Shaping a nanobody against the ribonuclease P protein

The target is the protein component of ribonuclease P from Pseudomonadota, part of the enzyme that trims precursor tRNAs. The binder is a 114-residue nanobody. Every structure here is a computer prediction, and each effect on binding is estimated from those models, not measured.

Target sequence: MLKVLILKKRKDFVRVAQGLKVAAPGLILQAAQSLSSPHREIPEDGCFLGYTVTKKVGKAHIRNRSKRRLRAAAREVFPDNARAKTDYVLIGRYNTADIEFKKLVSEMKKALCKINKMMSEPQDKTDAKKADDIAD

Starting nanobody: QVQLVESGGGLVQAEGSLRLSCLVSGDILSVNAIGWYRQAPGKQREFVARILSGGATEYADSVRGRFTISKDNSKKTLYLQMGSLQPEDTAVYYCRLYDEDDYWGQGTQVTVSS

Predicted starting complex, target first:
Amino acid sequence: MLKVLILKKRKDFVRVAQGLKVAAPGLILQAAQSLSSPHREIPEDGCFLGYTVTKKVGKAHIRNRSKRRLRAAAREVFPDNARAKTDYVLIGRYNTADIEFKKLVSEMKKALCKINKMMSEPQDKTDAKKADDIAD
Amino acid sequence: QVQLVESGGGLVQAEGSLRLSCLVSGDILSVNAIGWYRQAPGKQREFVARILSGGATEYADSVRGRFTISKDNSKKTLYLQMGSLQPEDTAVYYCRLYDEDDYWGQGTQVTVSS
């Protein structure tokens, strides 16, 4: 199981937003390679995860509910499916607070598998580079 | 609704060059990641190159140094400049716009003769 750590710095949220994204009906998922800094070590067996729900989604209680549901779904999905050394951001959409939870989990898993494949694509076809790419 | 139309494929000799274009209908080229894939007969479609939404480029190892991806937002066009072409580069080349349902073009054939 992969460690899922908290993405904390706004700089990292901005950088991840410039990477890859996958949209699903109940969420958007962004990803980029983790970057070392003087104040953050990148574990061999870990990833970083942040959450964003903009004011366009709704009032504070709707945004907080959306974040809680994303965190709950991520606890089910990320440890077994996340890619090491990767920064992720989950973004709430207008229906994140109300979509059926099983569907939110399913959409998150599909988005995560898809974005991980996209993250690995520049390394595909090179001999002996990524055993986990081959295991898909 | 977004449509992608590739052009510029054709027959070229080994070591030759070719420039592919992908015209994007709609005004989302400037904000979405977009890239090129290829599929040779009997093989799976594989990644070639892409431009991320922030402008960074990524290449498959097999084409790094030989191919250059670029885009022109004012013309709504993605380009792939292919140099030092080899027979192994023979494939149908597709452009892909990364979005919820992914948009794919119809493809353009590139054939590299030895």
């Amino acid at each position: 199981m992969l460690k899922v750590l908290i993405l904390k710095k706004r700089k990292d949220f901005v950088r991840v937003a410039q990477g890859l994204k996958v949209a699903a009906p109940g969420l958007i998922l962004q990803a980029a390679q983790s970057l070392s800094s003087p104040h953050r070590e990148i574990p061999e067996d870990g990833c970083f995860l942040g959450y964003t729900v903009t004011k366009k989604v709704g009032k504070a209680h709707i945004r907080n509910r959306s974040k809680r549901r994303l965190r709950a779904a991520a606890r089910e999905v990320f440890p077994d499916n996340a890619r090491a050394k990767t920064d992720y951001v989950l973004i709430g959409r207008y229906n994140t607070a109300d979509i059926e939870f099983k569907k939110l989990v399913s959409e998150m898993k599909k988005a995560l598998c898809k974005i991980n494949k996209m993250m690995s694509e520049p390394q595909d076809k090179t001999d002996a580079k990524k055993a986990d790419d081959i295991a898909d | 609704q977004v449509q992608l139309v590739e052009s510029g494929g054709g027959l070229v000799q080994a070591e030759g060059s070719l420039r592919l274009s992908c015209l994007v209908s709609g005004d989302i080229l400037s904000v979405n990641a977009i890239g090129w894939y290829r599929q040779a007969p009997g093989k799976q479609r594989e990644f070639v190159a892409r431009i991320l939404s922030g402008g960074a480029t990524e290449y498959a190892d097999s084409v790094r140094g030989r191919f250059t991806i670029s885009k022109d937002n004012s013309k709504k066009t993605l380009y792939l400049q292919m140099g030092s072409l080899q027979p192994e580069d023979t494939a149908v080349y597709y452009c892909r716009l990364y979005d919820e349902d992914d948009y794919w073009g119809q493809g353009t054939q590139v054939t590299v003769s030895s």

Numbering is sequential along each chain, not by an antibody scheme. The starting design sits across two stretches of the target: one from Ala17 to Ala23, where a helix gives way to a strand, and one from Lys114 to Pro122, which is mostly helical. The binder's CDR2 loop lies against target Ala17, Gln18 and Leu20, while CDR3 reaches Ala23, Arg93, Lys114 and Met118. Binder Tyr37, Phe47, Arg50 and Arg96 gather around target Glu121. Each variant is built on, and compared with, the best design so far, called the template.

1. R50K, in CDR2, is predicted to be strongly deleterious. Binder Arg50 lies against target Leu20 and Pro122, hydrogen-bonds to the Met118 backbone and forms a salt bridge with Glu121. With lysine, the complex cannot be modelled reliably. The charge is unchanged, so arginine's reach and broad guanidinium group probably matter.

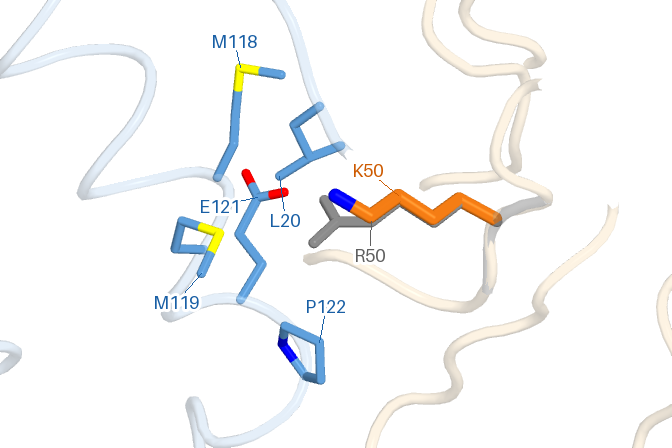
R50K overlaid on the template's pose near Leu20, Met118, Glu121 and Pro122, with the old side chain gray, the new one orange and target residues blue. The close-ups each come from a single predicted structure, whose polar contacts are dashed; the description keeps to bonds found in a majority of the models.

2. With V31E in CDR1 and S53I in CDR2, the modelled interface improves. Ser53 hydrogen-bonds to the backbone of target Ala17 and Gln18. Ile53 instead makes backbone-to-backbone bonds with Gln18 and Gly19 and rests against Gln18 and Lys21. Glu31 only brushes Lys21, where Val31 has no lasting contact. Position 53 looks the likelier contributor, though the two are not separated. Both mutations enter the template.

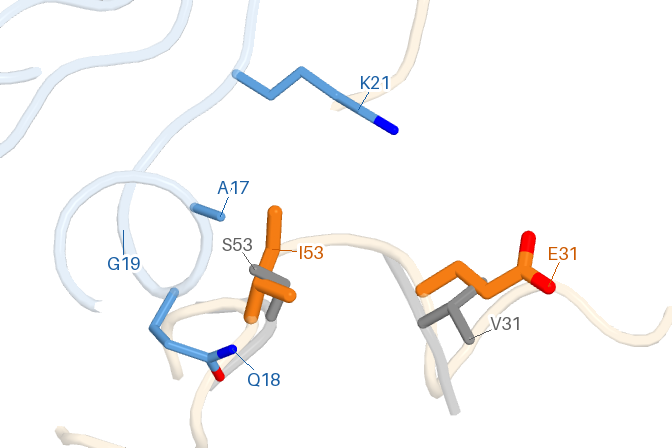
V31E and S53I beside target Ala17, Gln18, Gly19 and Lys21.

3. L52Y and I53L together are predicted to diminish binding sharply. In the template, Leu52 covers target Gly19 and Leu20, next to the backbone bonds of Ile53. The variant finds no convincing placement. A bulky ring or altered branching could disturb this close approach, and either mutation may be responsible.

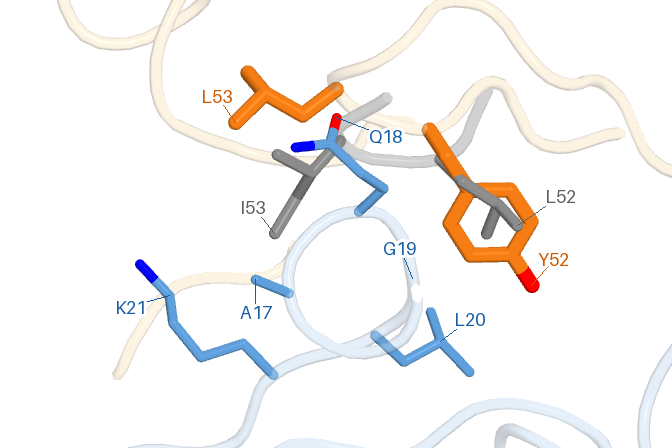
L52Y and I53L overlaid on the template's pose, with target Ala17 through Lys21.

4. E100I, in CDR3, is predicted to boost binding greatly. Glu100 touches target Ala23 and pairs with Arg93. Ile100 gives up that salt bridge and nestles among Ala23, Ala24, Lys110 and Ala111, where methyl groups and lysine's hydrocarbon stem plausibly suit a nonpolar side chain. The binder shifts: Asp99 bonds to the Ala23 backbone and the backbone of Glu31 to target Lys21, while Arg50 loses its salt bridge with Glu121. This variant becomes the template.

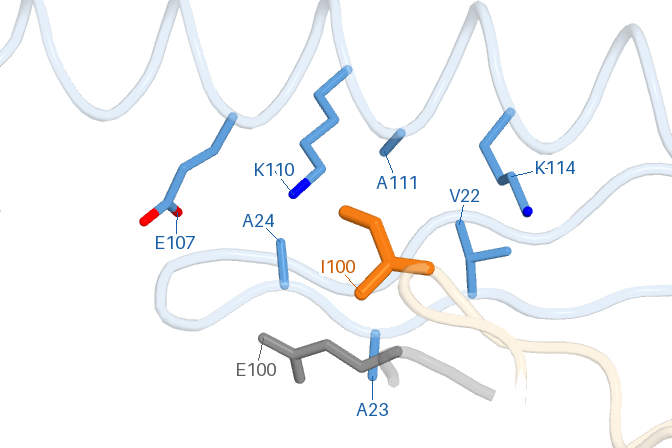
E100I among target Ala23, Ala24, Lys110 and Ala111, with the old binder overlaid on the new pose.

5. When L52V is paired with I53R, the modelled interface deteriorates badly. The shorter Val52 still touches target Gly19 but no longer reaches Leu20. Arg53 bonds to the Ala17 backbone and leans on Gln18, but the backbone pairing with Gln18 and Gly19 is gone. Both losses may loosen CDR2.

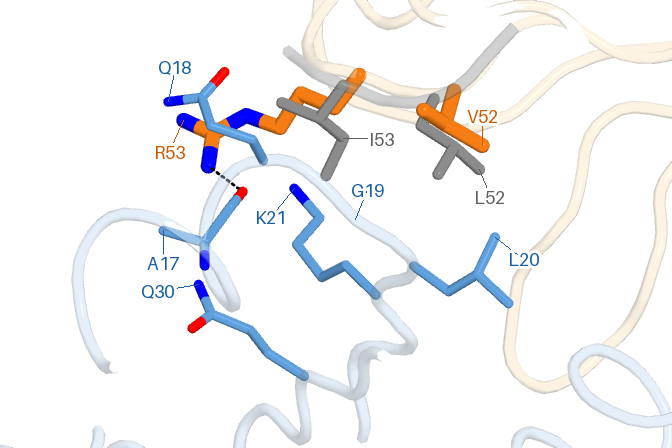
L52V and I53R next to target Ala17, Gln18, Gly19 and Leu20.

6. I53F with D99W is predicted to be highly deleterious. These mutations put large rings where Ile53 pairs with target Gln18 and Gly19 and where Asp99 bonds to the Ala23 backbone. No trustworthy pose emerges, so crowding at either site is only a guess.

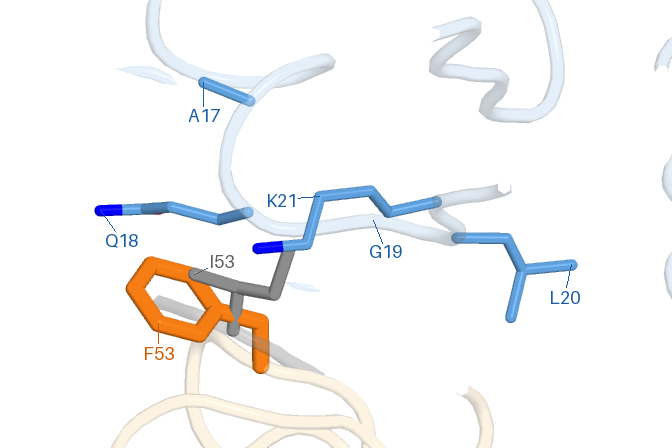
I53F with target Ala17 through Lys21.

7. Combining I53S with I100D is predicted to diminish binding severely. Ser53 bonds to target Gln18 but lets go of Gly19. Asp100 touches only Ala23, one of isoleucine's four partners, perhaps because a carboxylate is costly to bury there. The binder moves, and its Asp101 loses a salt bridge with target Lys110. The two effects cannot be disentangled.

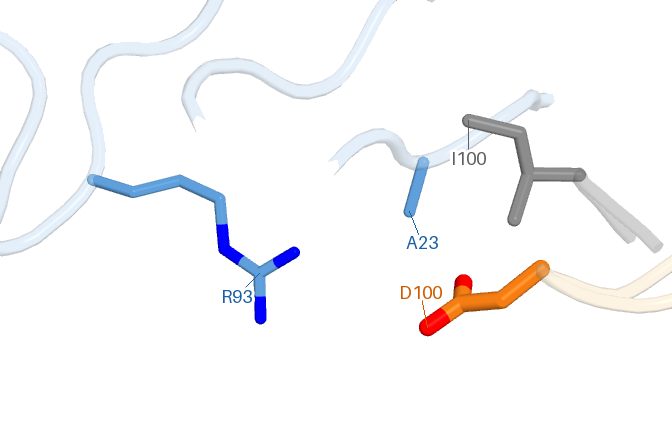
I100D near target Ala23 and Arg93, with the old binder overlaid on the new pose.

8. I53R and G54N make the modelled interface deteriorate steeply. In the template, both positions bond backbone to backbone with target Gln18, but the variant's placement is too uncertain to read. Glycine may allow a turn that asparagine fits less well, although Arg53 could equally be the cause.

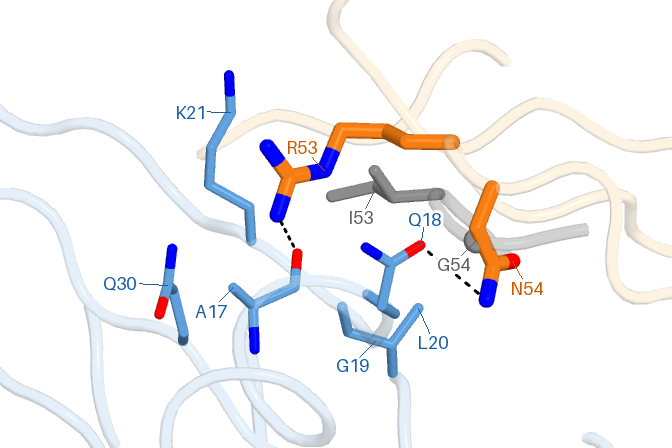
I53R and G54N alongside target Gln18, Gly19 and Leu20.

9. I100V is predicted to be strongly deleterious. Valine touches target Val22, Ala23 and Ala24, and its backbone bonds to Lys114, but it no longer reaches Lys110 or Ala111. The binder shifts, regaining contacts with Glu121 while Ile53 loses its hold on Gln18. Isoleucine's one extra carbon seems to let it span the gap from strand to helix.

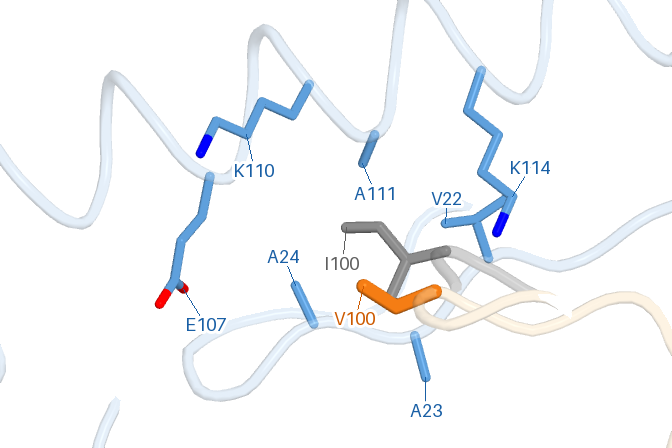
I100V with target Val22, Ala23, Ala24, Lys110, Ala111 and Lys114.

10. For R50Y, the prediction is much diminished binding. Like arginine, tyrosine bonds to the backbone of target Met118 and touches Pro122, but its ring lies against Met118 instead of Leu20. These similar contacts do little to explain so large a drop. As with lysine, arginine's particular shape may be what is missing.

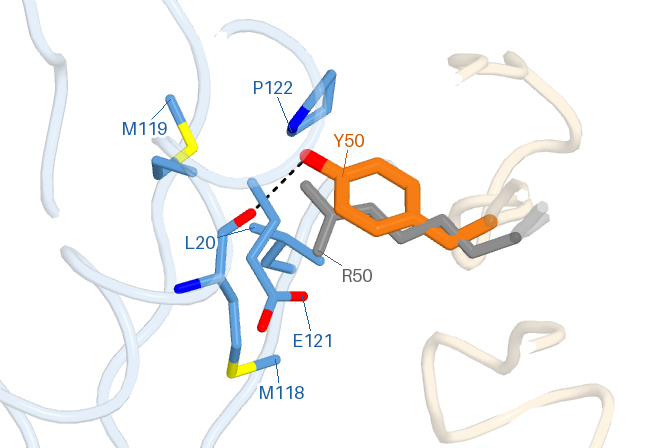
R50Y near target Leu20, Met118, Glu121 and Pro122.

11. Under D99M, the modelled interface deteriorates markedly. Methionine cannot reproduce the hydrogen bond from Asp99 to the backbone of target Ala23, and only its own backbone bonds to Lys114. Binder Arg50 recovers its salt bridge with Glu121, to no net benefit. A short polar side chain probably helps fasten CDR3 to the strand.

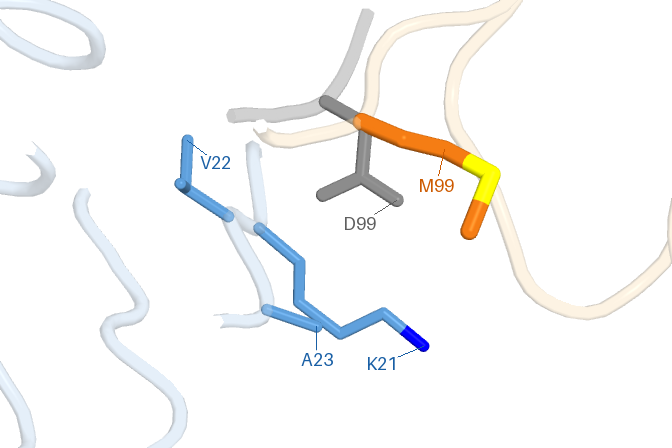
D99M beside target Lys21, Val22 and Ala23.

12. Y98T plus D102S, both in CDR3, is predicted to be deleterious. Thr98 keeps tyrosine's contact with target Met118 and adds a bond to the Lys21 backbone, while Ser102 replaces a salt bridge to Lys114 with a hydrogen bond. The pose shifts and Asp99 releases Ala23. Losing either the ring or the charge could account for the decline.

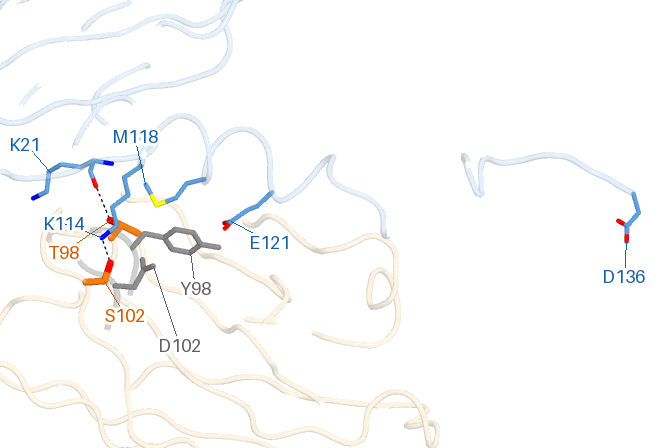
Y98T and D102S with target Lys21, Lys114 and Met118.

13. A33D in CDR1 and R96S in CDR3 are predicted to diminish binding drastically. Ala33 grazes target Gly19 and Leu20, and Arg96 pairs with Glu121 while sitting near the like charge of Lys114. The variant has no dependable pose. A carboxylate beside nonpolar Leu20 is a plausible culprit, but is not tested alone.

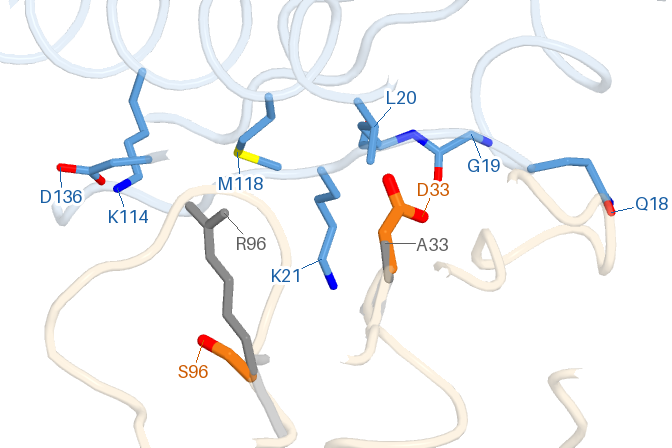
A33D and R96S overlaid on the template's pose, near target Gly19, Leu20, Lys114 and Met118.

14. A33P is predicted to be roughly neutral. Proline presses on target Leu20 and Lys21, where alanine is barely in contact, and binder Asn32 gains a bond to Lys21. The binder also shifts, however, and Ile53 parts from Gly19. Gains and losses appear to cancel, and the template keeps alanine.

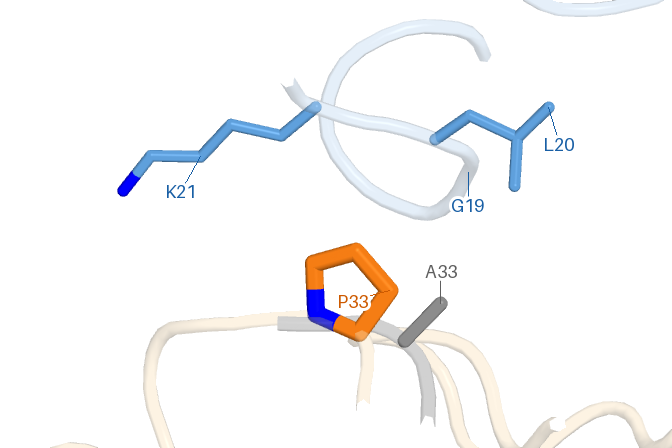
A33P with target Gly19, Leu20 and Lys21.

15. With Y98D and I100T, the modelled interface deteriorates heavily. Tyr98 normally lies on target Met118, and Ile100 between the strand and the helix. Both become smaller and more polar, and no credible complex is found. Lost nonpolar contact is a reasonable explanation, though each mutation's share is unknown.

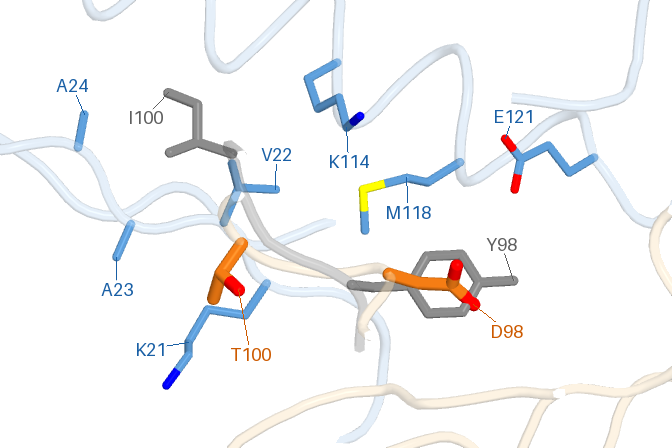
Y98D and I100T overlaid on the template's pose, with target Ala23, Ala24, Lys114 and Met118.

16. R50H together with I53G is predicted to be very deleterious. Histidine lacks the reach of Arg50, which spans target Leu20, Met118 and Pro122, and glycine has no side chain to lay against Gln18 and Gly19. The binder's position is left uncertain, so neither explanation can be checked.

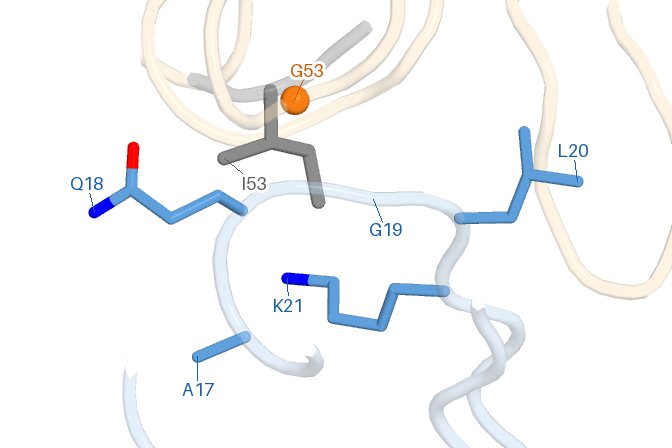
I53G overlaid on the template's pose beside target Ala17 through Lys21.

17. R96P leaves predicted binding essentially unchanged. Proline makes no lasting target contact, so the salt bridge with Glu121 disappears, but so does the close approach to positively charged Lys114. The pose shifts, bringing binder Ala33 onto Leu20 and taking Asp99 off Ala23. Arginine's attraction and repulsion may roughly offset each other. The template retains Arg96.

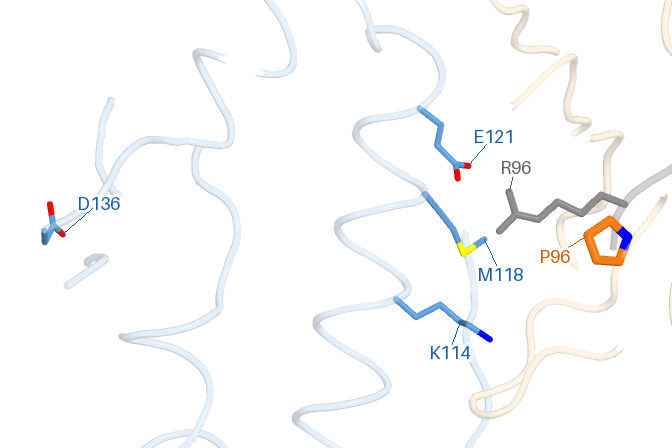
R96P near target Lys114, Met118 and Glu121.

18. I28L and E31H, both in CDR1, are predicted to be beneficial. Neither isoleucine nor leucine at 28 touches the target consistently, and His31 makes the same backbone bond to target Lys21 as Glu31. The contacts do not explain the gain, and it cannot be assigned to one mutation. Both are kept.

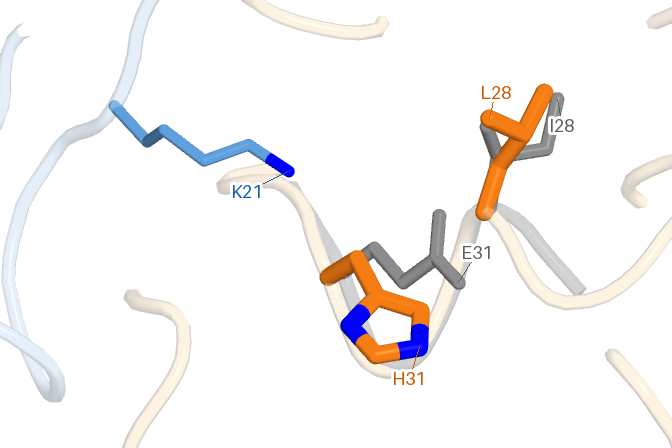
I28L and E31H with target Lys21.

Variant 18 is the best design overall. It carries I28L, V31H, S53I and E100I relative to the start, has a confidently modelled interface, and is predicted to bind far better.

Final nanobody: QVQLVESGGGLVQAEGSLRLSCLVSGDLLSHNAIGWYRQAPGKQREFVARILIGGATEYADSVRGRFTISKDNSKKTLYLQMGSLQPEDTAVYYCRLYDIDDYWGQGTQVTVSS

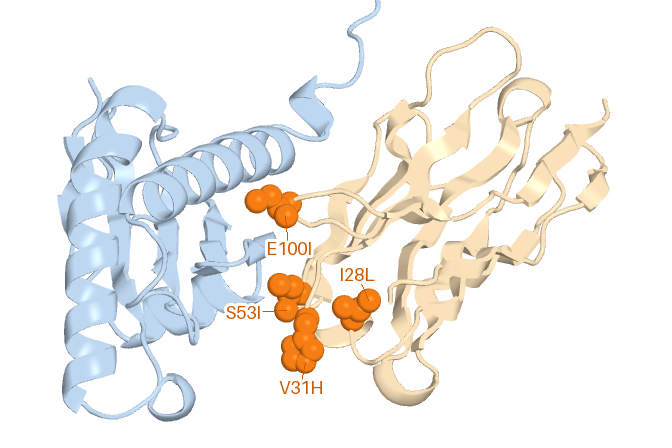
The final complex, with the target pale blue, the binder pale orange and the side chains that differ from the start as orange spheres.

The predictions favor a binder that follows the target's backbone from Gln18 to Ala23 and bridges to the neighboring helix. The clearest preference is at binder position 100, for a nonpolar side chain long enough to touch target Ala23 and Ala24 on one side and Lys110 and Ala111 on the other. Isoleucine does this, whereas valine falls short and glutamate fares much worse. Next to it, the models favor a short hydrogen-bonding residue, Asp99, facing the Ala23 backbone.

In CDR2, the favored arrangement is Arg50 bonded to the target's Met118 backbone, Leu52 over Leu20, and Ile53 and Gly54 pairing with the backbone around Gln18. Arginine is directly preferred to lysine and tyrosine, while the evidence for 52 to 54 comes only from paired mutations. The best model also sets binder Tyr98 on target Met118, Asp101 and Asp102 against Lys110 and Lys114, and the His31 backbone against Lys21. Positions 33 and 96 each tolerate proline.

The predictions argue against shrinking or charging position 100, making 99 nonpolar, replacing Arg50, or disturbing the CDR2 backbone pairing. They also give little reason to chase extra contacts with target Glu121, which return in several variants without any predicted gain in binding.